# Fitting a minibinder to a deazaflavin-dependent oxidoreductase

This site asks a binder to cover aromatic and aliphatic side chains while also satisfying loop backbone groups and nearby charges of both signs. The target was a nitroreductase family deazaflavin-dependent oxidoreductase from Actinomycetes, and the binder was a 65-residue design with three helices and an acidic tail. Nothing here was measured in an experiment: all structures and binding effects are computational predictions.

Target sequence: MHTSWNDQIIAEFRANGGYVSWSSDEDFAAGRPIPPRIPGFDERGMPLILVHHTGAKTGRERISPLFFQPVGDGWAVFGTHGGSPRDPVWYRNLVANPRAVVETGTERVPVVARLAQGVEREEIWAKEIALVPKFAEFEAAAGRQIPVVLLERVP

Starting binder: MSAIEKFLELMDKVNASIVDLSNEEAFEVIKKLVKENGINVSDAKIKRWKALYDILTSSPKDDDD

Modelled complex:
């Protein structure tokens, strides 16, 4: 129907200081283990950001919960799209309108999106695939260079 | 192996074929596969675990696009 599968995740993010768990709220409250698949998880779960961006077709605000890598005082996000040959919609929206907002557990930060290139891109990507080796498999499956997007604070 | 670990292994095998489907279409495929693979998991947990998997693979969906 019209269920946004992200609504519950966004609500949990906001209620839990920017963290979500793999299991239900009941599993989290009971302290059942977070899967060991992603290094760097702690007892609170997975730290995310919410990227508020503008739909390229509709002009409407969209909110994408994304895994991220801290870069300086900003964030990197990755357009792996699970290995699809197509870029994810949130990336295409950021290309069309690079002004966005990063929501963390503590702040909402206006940012400008910029595509990382060259050595900068390669260093961020190398670190990311060391943390999440599956991303290298996604790049191979996608048949495209995965965009690495820097979300930089607006002064 | 826990249900979440079995689910993740299943998703790693099938995600490429379902990543571009709507949430509803993907859910029906996943429900069938979960049953076929003997994974004891509620529909609510399937939806949640799928949403989290999509986030981890940088493909969170918005049905309004």
């Amino acid at each position: 129907m019209h269920t946004s599968w992200n609504d519950q995740i966004i609500a949990e993010f906001r209620a839990n200081g920017g963290y979500v768990s793999w299991s239900s709220d009941e599993d989290f409250a009971a302290g059942r283990p977070i899967p060991p698949r992603i290094p760097g998880f702690d007892e609170r779960g997975m730290p995310l950001i919410l990227v508020h961006h503008t739909g390229a077709k509709t002009g409407r605000e969209r909110i994408s919960p994304l895994f991220f890598q801290p870069v300086g005082d900003g964030w990197a996000v990755f357009g792996t799209h699970g290995g699809s040959p197509r870029d994810p919609v949130w990336y295409r929206n950021l290309v069309a309108n690079p002004r966005a907002v990063v929501e963390t557990g503590t702040e909402r930060v206006p940012v400008v999106a910029r595509l990382a290139q060259g050595v900068e891109r390669e260093e961020i990507w190398a670190k990311e695939i060391a943390l999440v080796p599956k991303f290298a498999e996604f790049e191979a499956a996608a048949g495209r260079q995965i965009p690495v997007v820097l979300l930089e604070r607006v002064p | 192996m826990s249900a979440i670990e079995k689910f993740l292994e299943l998703m790693d095998k099938v995600n490429a074929s379902i990543v571009d489907l709507s949430n509803e279409e993907a859910f029906e495929v996943i429900k069938k596969l979960v049953k076929e693979n003997g994974i004891n998991v509620s529909d609510a947990k399937i939806k949640r675990w799928k949403a989290l998997y999509d986030i981890l693979t940088s493909s969170p969906k918005d049905d309004d696009d």

Each step made one or two substitutions in the binder and was judged against the best design so far.

## The binder's loops and the groove around helix 3

Step 1 combined Asp20→Phe with Phe27→Leu and gave a predicted loss. In the loop after helix 1, Asp20 had hydrogen-bonded to target Ser84 and formed a salt bridge with target Arg86, whereas phenylalanine only lay against that arginine. On helix 2, Leu27 kept the contact with target Trp5. Losing the polar interactions was a plausible cost, though neither substitution was tested alone.

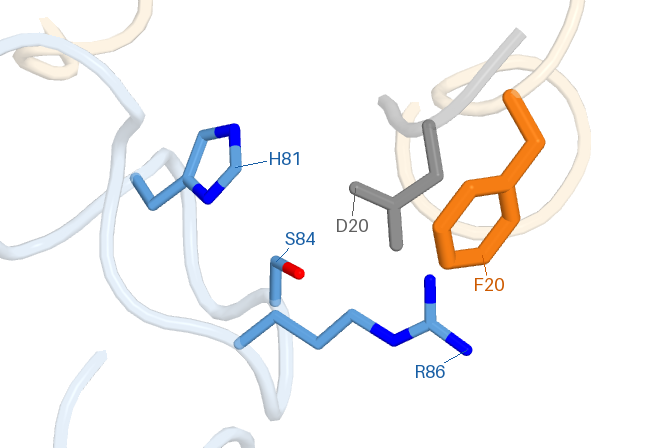
Asp20→Phe beside target His81, Ser84 and Arg86, with the old side chain gray, the new one orange and target residues blue. In every panel, a dashed line is a polar contact in that particular model; the description keeps to bonds found in a majority of the models.

In step 2, Asn15→Ala with Ser58→Pro was computed to be unfavorable. Alanine removed a hydrogen bond from helix 1 to the backbone of target Gly82. Ser58, just past helix 3, had hydrogen-bonded to target Phe78, Thr80 and Trp90, while proline merely rested against target Thr80 and His81. Neighboring binder Thr57 also lost backbone bonds, suggesting that proline's constrained ring suited this turn poorly.

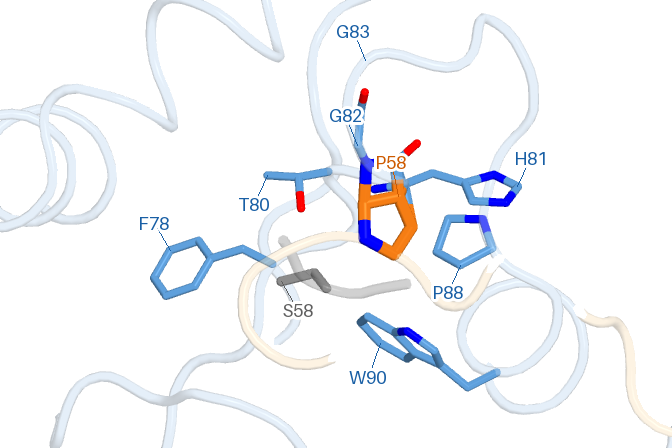
Ser58→Pro among target Phe78, Thr80, His81 and Trp90.

Step 3 put Arg48→Lys and Ala51→Gln into helix 3, for a predicted gain. Lysine preserved arginine's salt bridge to target Glu12 and its bonds to the backbone of target Ser21 and Ser23. Ala51 had scarcely reached target Trp5 and Ile9, but glutamine packed against both and hydrogen-bonded to the Trp5 backbone. That extra reach may explain the pair's advantage, and both substitutions were carried forward.

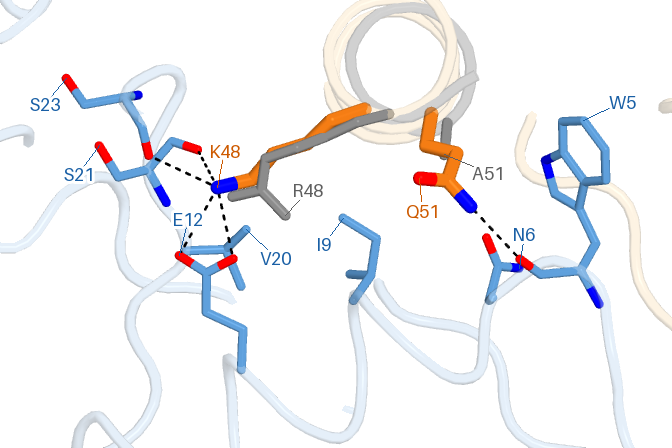
Arg48→Lys and Ala51→Gln with target Trp5, Ile9, Glu12, Ser21 and Ser23.

Thr57→Leu, in step 4, left predicted binding about the same and was not kept. At the end of helix 3, leucine retained the backbone bond to target Thr80 and extended the packing from target Phe138 to Lys134 and Phe135. Its backbone bond to target Gly82 disappeared, so the added nonpolar contact may have been offset.

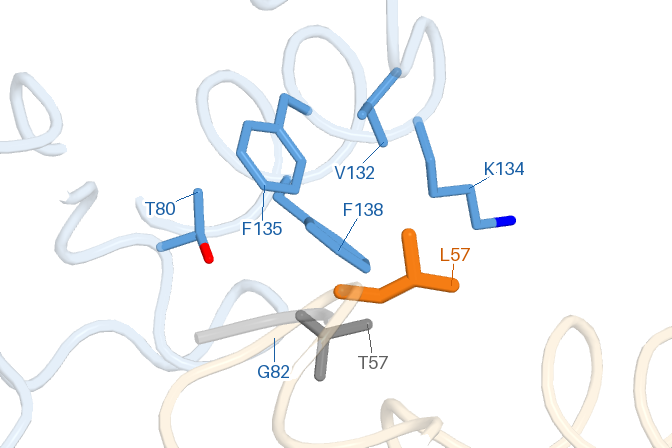
Thr57→Leu near target Thr80, Lys134, Phe135 and Phe138.

Step 5, Lys47→Val with Tyr53→Arg, was predicted to destabilize the complex. Both helix 3 positions behaved much as before, with residue 47 against target Trp5 and residue 53 only grazing target Trp22. Farther away, binder Glu5 lost its salt bridge to target Arg37, but the local contacts did not explain the result.

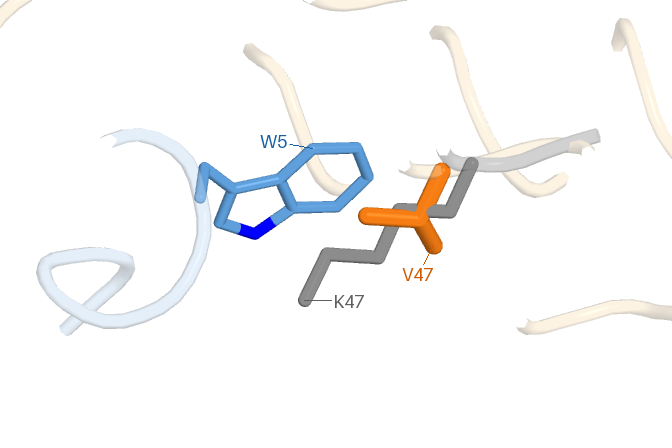
Lys47→Val beside target Trp5.

Gln51→Glu and Leu52→Tyr brought a large predicted loss in step 6. Glutamate still touched target Trp5 and Ile9 but, lacking glutamine's amide donor, no longer bonded to the Trp5 backbone. Leu52 had nestled among target Ile9, Val20 and Trp22, and tyrosine kept only Trp22. A charge beside nonpolar residues and an ill-fitting ring could both have contributed.

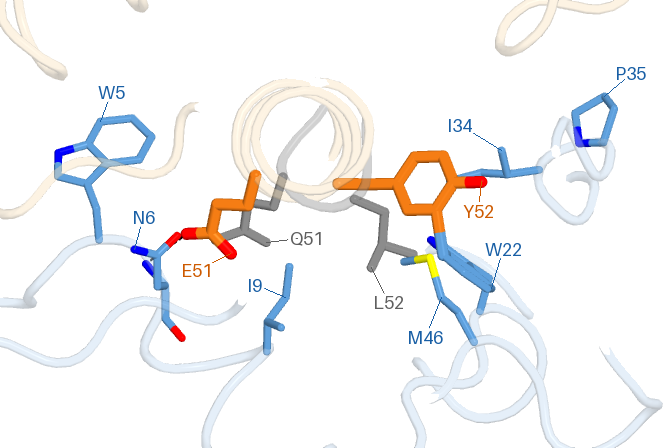
Gln51→Glu and Leu52→Tyr with target Trp5, Ile9, Trp22 and Met46.

Step 7 paired Phe27→Gln with Lys47→Met and was computed to be unfavorable. Both new side chains contacted target Trp5, as the old ones had, although binder Glu24 lost its contact there. Glutamine may have covered the indole less well than a phenyl ring, but the contacts offered no clear cause.

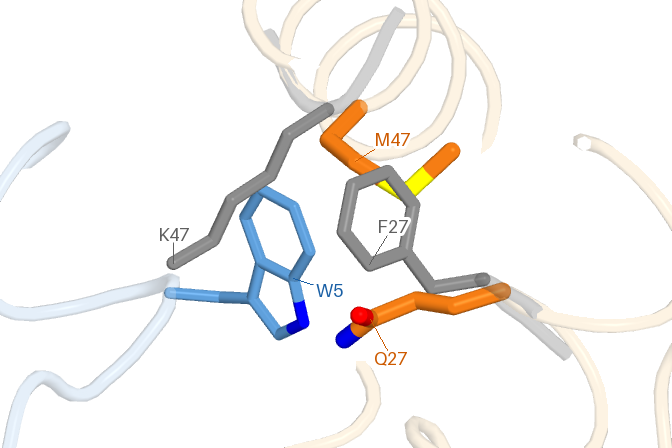
Phe27→Gln and Lys47→Met around target Trp5.

In step 8, Asp20→Glu with Ile55→Arg was predicted to destabilize the complex severely. Glu20 bonded to target Ser84 and Arg86, which Asp20 only brushed in the best design so far. On helix 3, Ile55 had sat against target Leu48, Pro65 and Leu66. Arginine gave up Leu66 and hydrogen-bonded to target Asn6 and the Pro65 backbone. Those bonds probably could not repay the cost of placing a bulky charged group in a largely nonpolar spot.

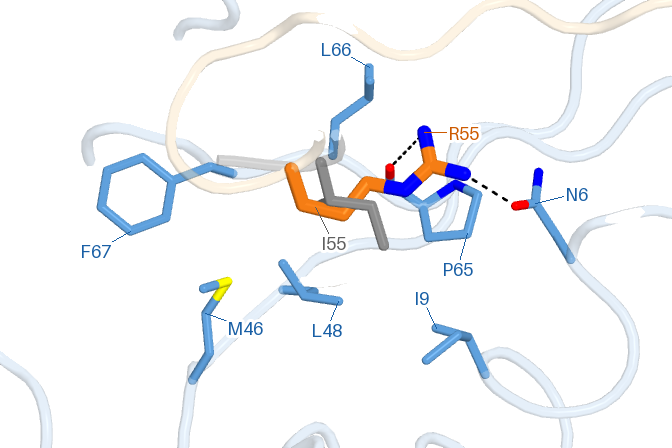
Ile55→Arg among target Asn6, Leu48, Pro65 and Leu66.

## The polar rim and the end of helix 3

Step 9 tried Asp12→Ser on helix 1, which was computed to be neutral and was not retained. Aspartate had formed a salt bridge with target Lys134, which serine hardly reached. Either this ion pair was worth little, as is common near solvent, or new contacts such as the bridge from binder Asp20 to target Arg86 compensated.

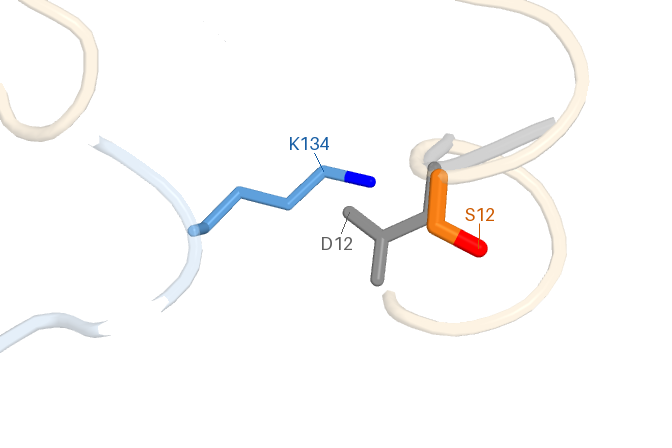
Asp12→Ser beside target Lys134.

Asp20→Asn with Asn23→Glu produced a predicted loss in step 10. Asp20 had been loosely near target His81, Ser84 and Arg86, and asparagine stayed marginally in touch with Ser84 alone. On helix 2, residue 23 lay against target Trp5 either way. Removing a negative charge near the arginine or adding one beside the indole might have mattered.

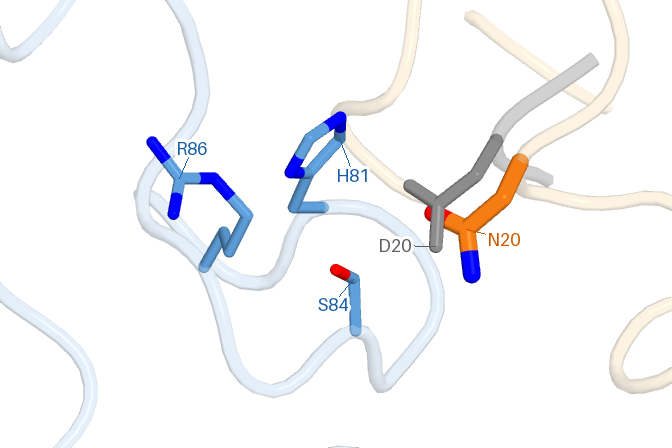
Asp20→Asn near target His81, Ser84 and Arg86.

Step 11 combined Lys47→Asn with Leu52→Tyr and was computed to be strongly unfavorable. The shorter Asn47 largely withdrew from target Trp5. Tyr52 contacted target Trp22 and Met46 but lost leucine's contacts with target Ile9 and Val20. This echo of step 6 pointed toward a poor fit for tyrosine, although it had a companion substitution each time.

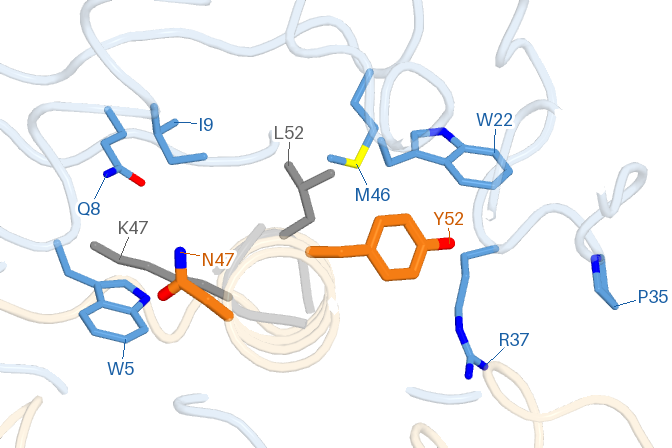
Lys47→Asn and Leu52→Tyr with target Trp5, Ile9, Trp22 and Met46.

Thr57→Ser made no appreciable predicted difference in step 12, so threonine stayed. Serine kept the contact with target Phe138 and the backbone bonds to target Thr80 and Gly82, adding one to His81. Since threonine, leucine and serine performed alike, this position seemed to work mainly through its backbone.

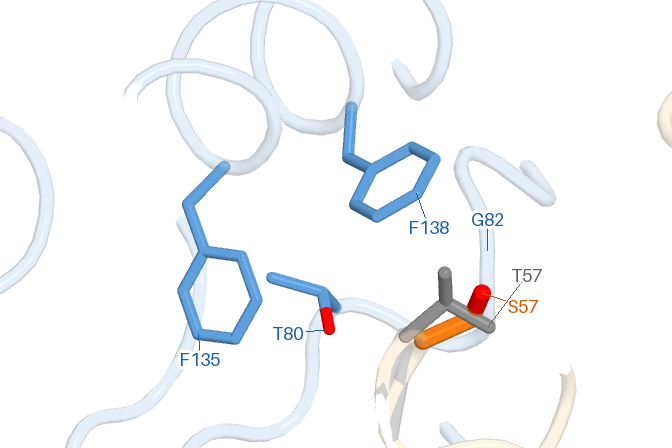
Thr57→Ser near target Thr80, Gly82 and Phe138.

In step 13, Ile55→Ala was predicted to stabilize the complex and was carried forward. Alanine still touched target Leu48 and Pro65, gave up Leu66, and gained a main-chain hydrogen bond with the backbone of target Phe67. The smaller side chain probably let the two backbones approach each other. Because it was made alone, this substitution could be credited with the improvement.

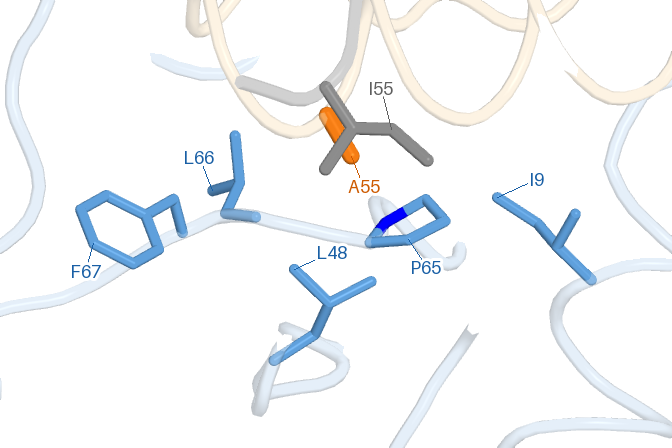
Ile55→Ala among target Leu48, Pro65, Leu66 and Phe67.

## The tail and the helix faces

Step 14, Asp65→Asn at the tip of the tail, left the prediction essentially unchanged and was not adopted. Aspartate had a salt bridge to target Arg62, a hydrogen bond to target Asn93 and contact with target Val89. Asparagine made only glancing contacts, which suggested that the interactions of this probably mobile terminus contributed little.

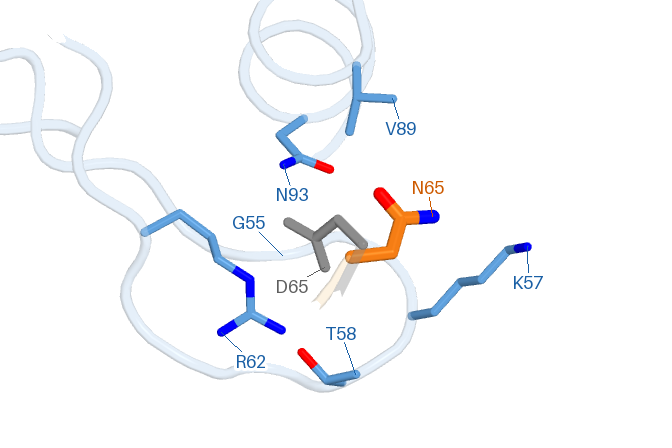
Asp65→Asn near target Arg62, Val89 and Asn93.

Leu8→Glu, in step 15, was computed to be neutral, and leucine remained. On helix 1, Leu8 had touched target Trp22 and Arg37, while glutamate kept only Trp22. Its methylene groups may have supplied enough packing while the charge stayed solvated.

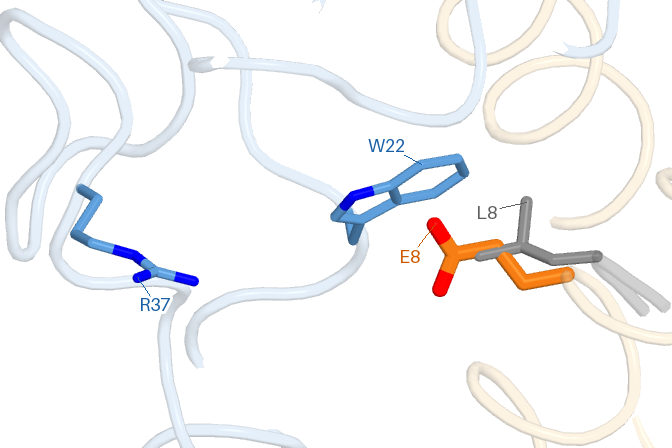
Leu8→Glu beside target Trp22 and Arg37.

Step 16 joined Lys45→Gln to Asp65→Asn, with neither a predicted gain nor a loss, and the pair was set aside. On helix 3, residue 45 traded a salt bridge with target Asp27 for contact with target Ser24. Asn65 left target Arg62 and bonded to the backbone of target Met1. Both salt bridges therefore looked dispensable.

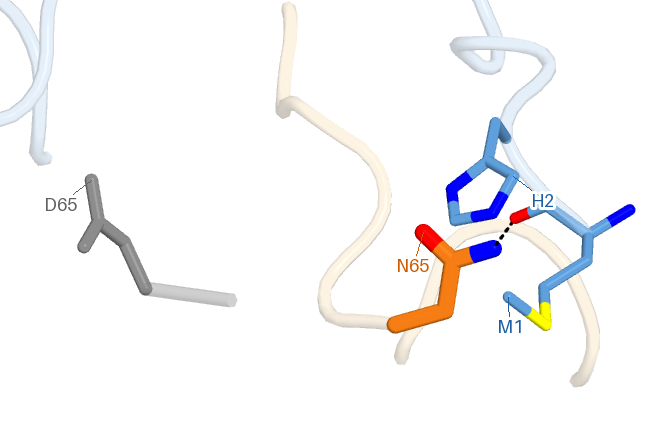
Asp65→Asn near target Met1 and His2, with the old binder superimposed on the new pose.

In step 17, Asp20→Met with Ala55→Arg gave a large predicted loss. Methionine exchanged the salt bridge to target Arg86 for packing against target Ser84 and Pro85. Arg55 again bonded to target Asn6 and Pro65, but alanine's backbone bond to target Phe67 vanished and the binder shifted on the target. As in step 8, arginine seemed too large or too charged here, though its effect was not isolated.

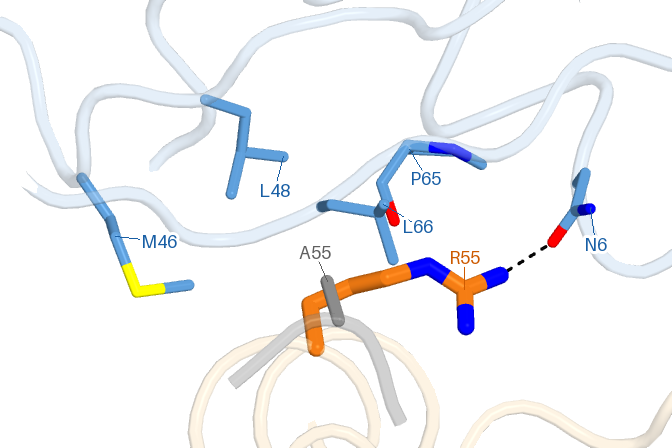
Ala55→Arg among target Asn6, Leu48 and Pro65.

Step 18 combined Lys45→Gln with Ser58→Gly, which was computed to be favorable, and both were kept. Gln45 again left target Asp27 for Ser24. Gly58 gave up serine's bonds to target Phe78 and Thr80, kept the backbone bond to target Trp90 and gained one to target His81. Given the neutral result with Gln45 in step 16, glycine was the likelier contributor, perhaps because its flexibility eased the turn.

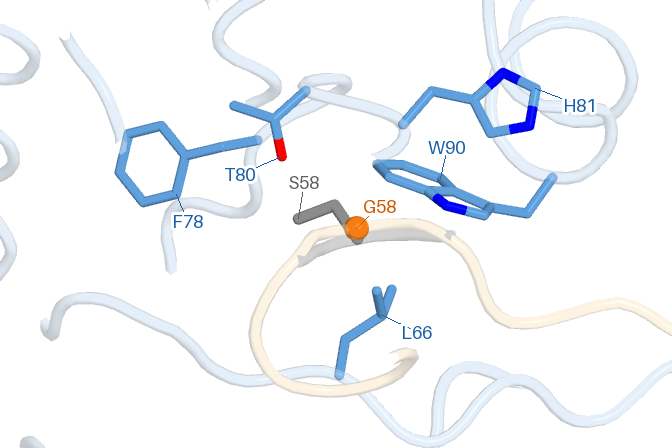
Ser58→Gly among target Phe78, Thr80, His81 and Trp90.

Leu52→Phe with Pro60→Ala, in step 19, was predicted to destabilize the complex. Phe52 retained target Val20, Trp22 and Met46 but swapped Ile9 for Ser21. In the tail, Pro60 had fitted against target Ser64, Pro65, Leu66 and Trp90, of which alanine reached only Pro65. Binder Gly58 also lost its bond to target His81, so either a looser tail or the larger ring could have been responsible.

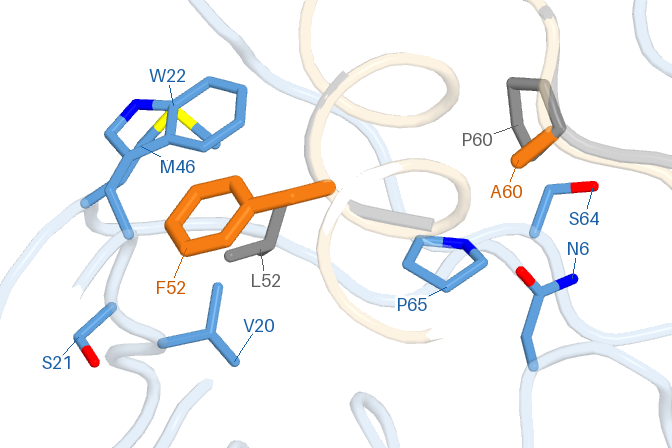
Leu52→Phe and Pro60→Ala with target Val20, Trp22, Met46, Ser64 and Pro65.

## The interface as a whole

The best design overall came from step 18. It carried Lys45→Gln, Arg48→Lys, Ala51→Gln, Ile55→Ala and Ser58→Gly, which together gave a large predicted gain over the start and a confidently modelled interface.

Final binder: MSAIEKFLELMDKVNASIVDLSNEEAFEVIKKLVKENGINVSDAQIKKWKQLYDALTGSPKDDDD

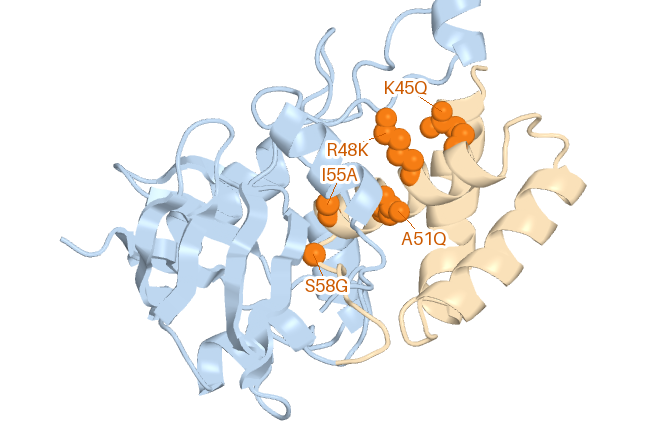
The final complex, with the target pale blue, the binder pale orange and side chains that differ from the start as orange spheres.

The predictions favor an interface carried by binder helix 3 and the turn after it. Along the helix, they favor a basic residue at 48 facing target Glu12, a neutral hydrogen-bond donor such as glutamine at 51 for the target Trp5 backbone, and leucine at 52 against target Ile9, Val20 and Trp22. The clearest preference is for the small alanine at binder position 55, where the backbone meets target Phe67.

Around the turn, the favored design pairs its backbone with target Thr80 through Gly82. Binder position 57 tolerated several side chains, while paired substitutions point to glycine at 58 and proline at 60. Similar paired evidence supports keeping binder Phe27 and Lys47 against target Trp5, and binder Asp20 near target Arg86. The salt bridges from binder positions 12, 45 and 65 appeared optional.

The predictions argue against binders with arginine at 55, an aromatic ring at 52, glutamate at 51 or proline at 58, although each was tested only alongside another substitution. Overall, they favor close backbone pairing and modestly sized nonpolar side chains over added bulk or charge in the groove.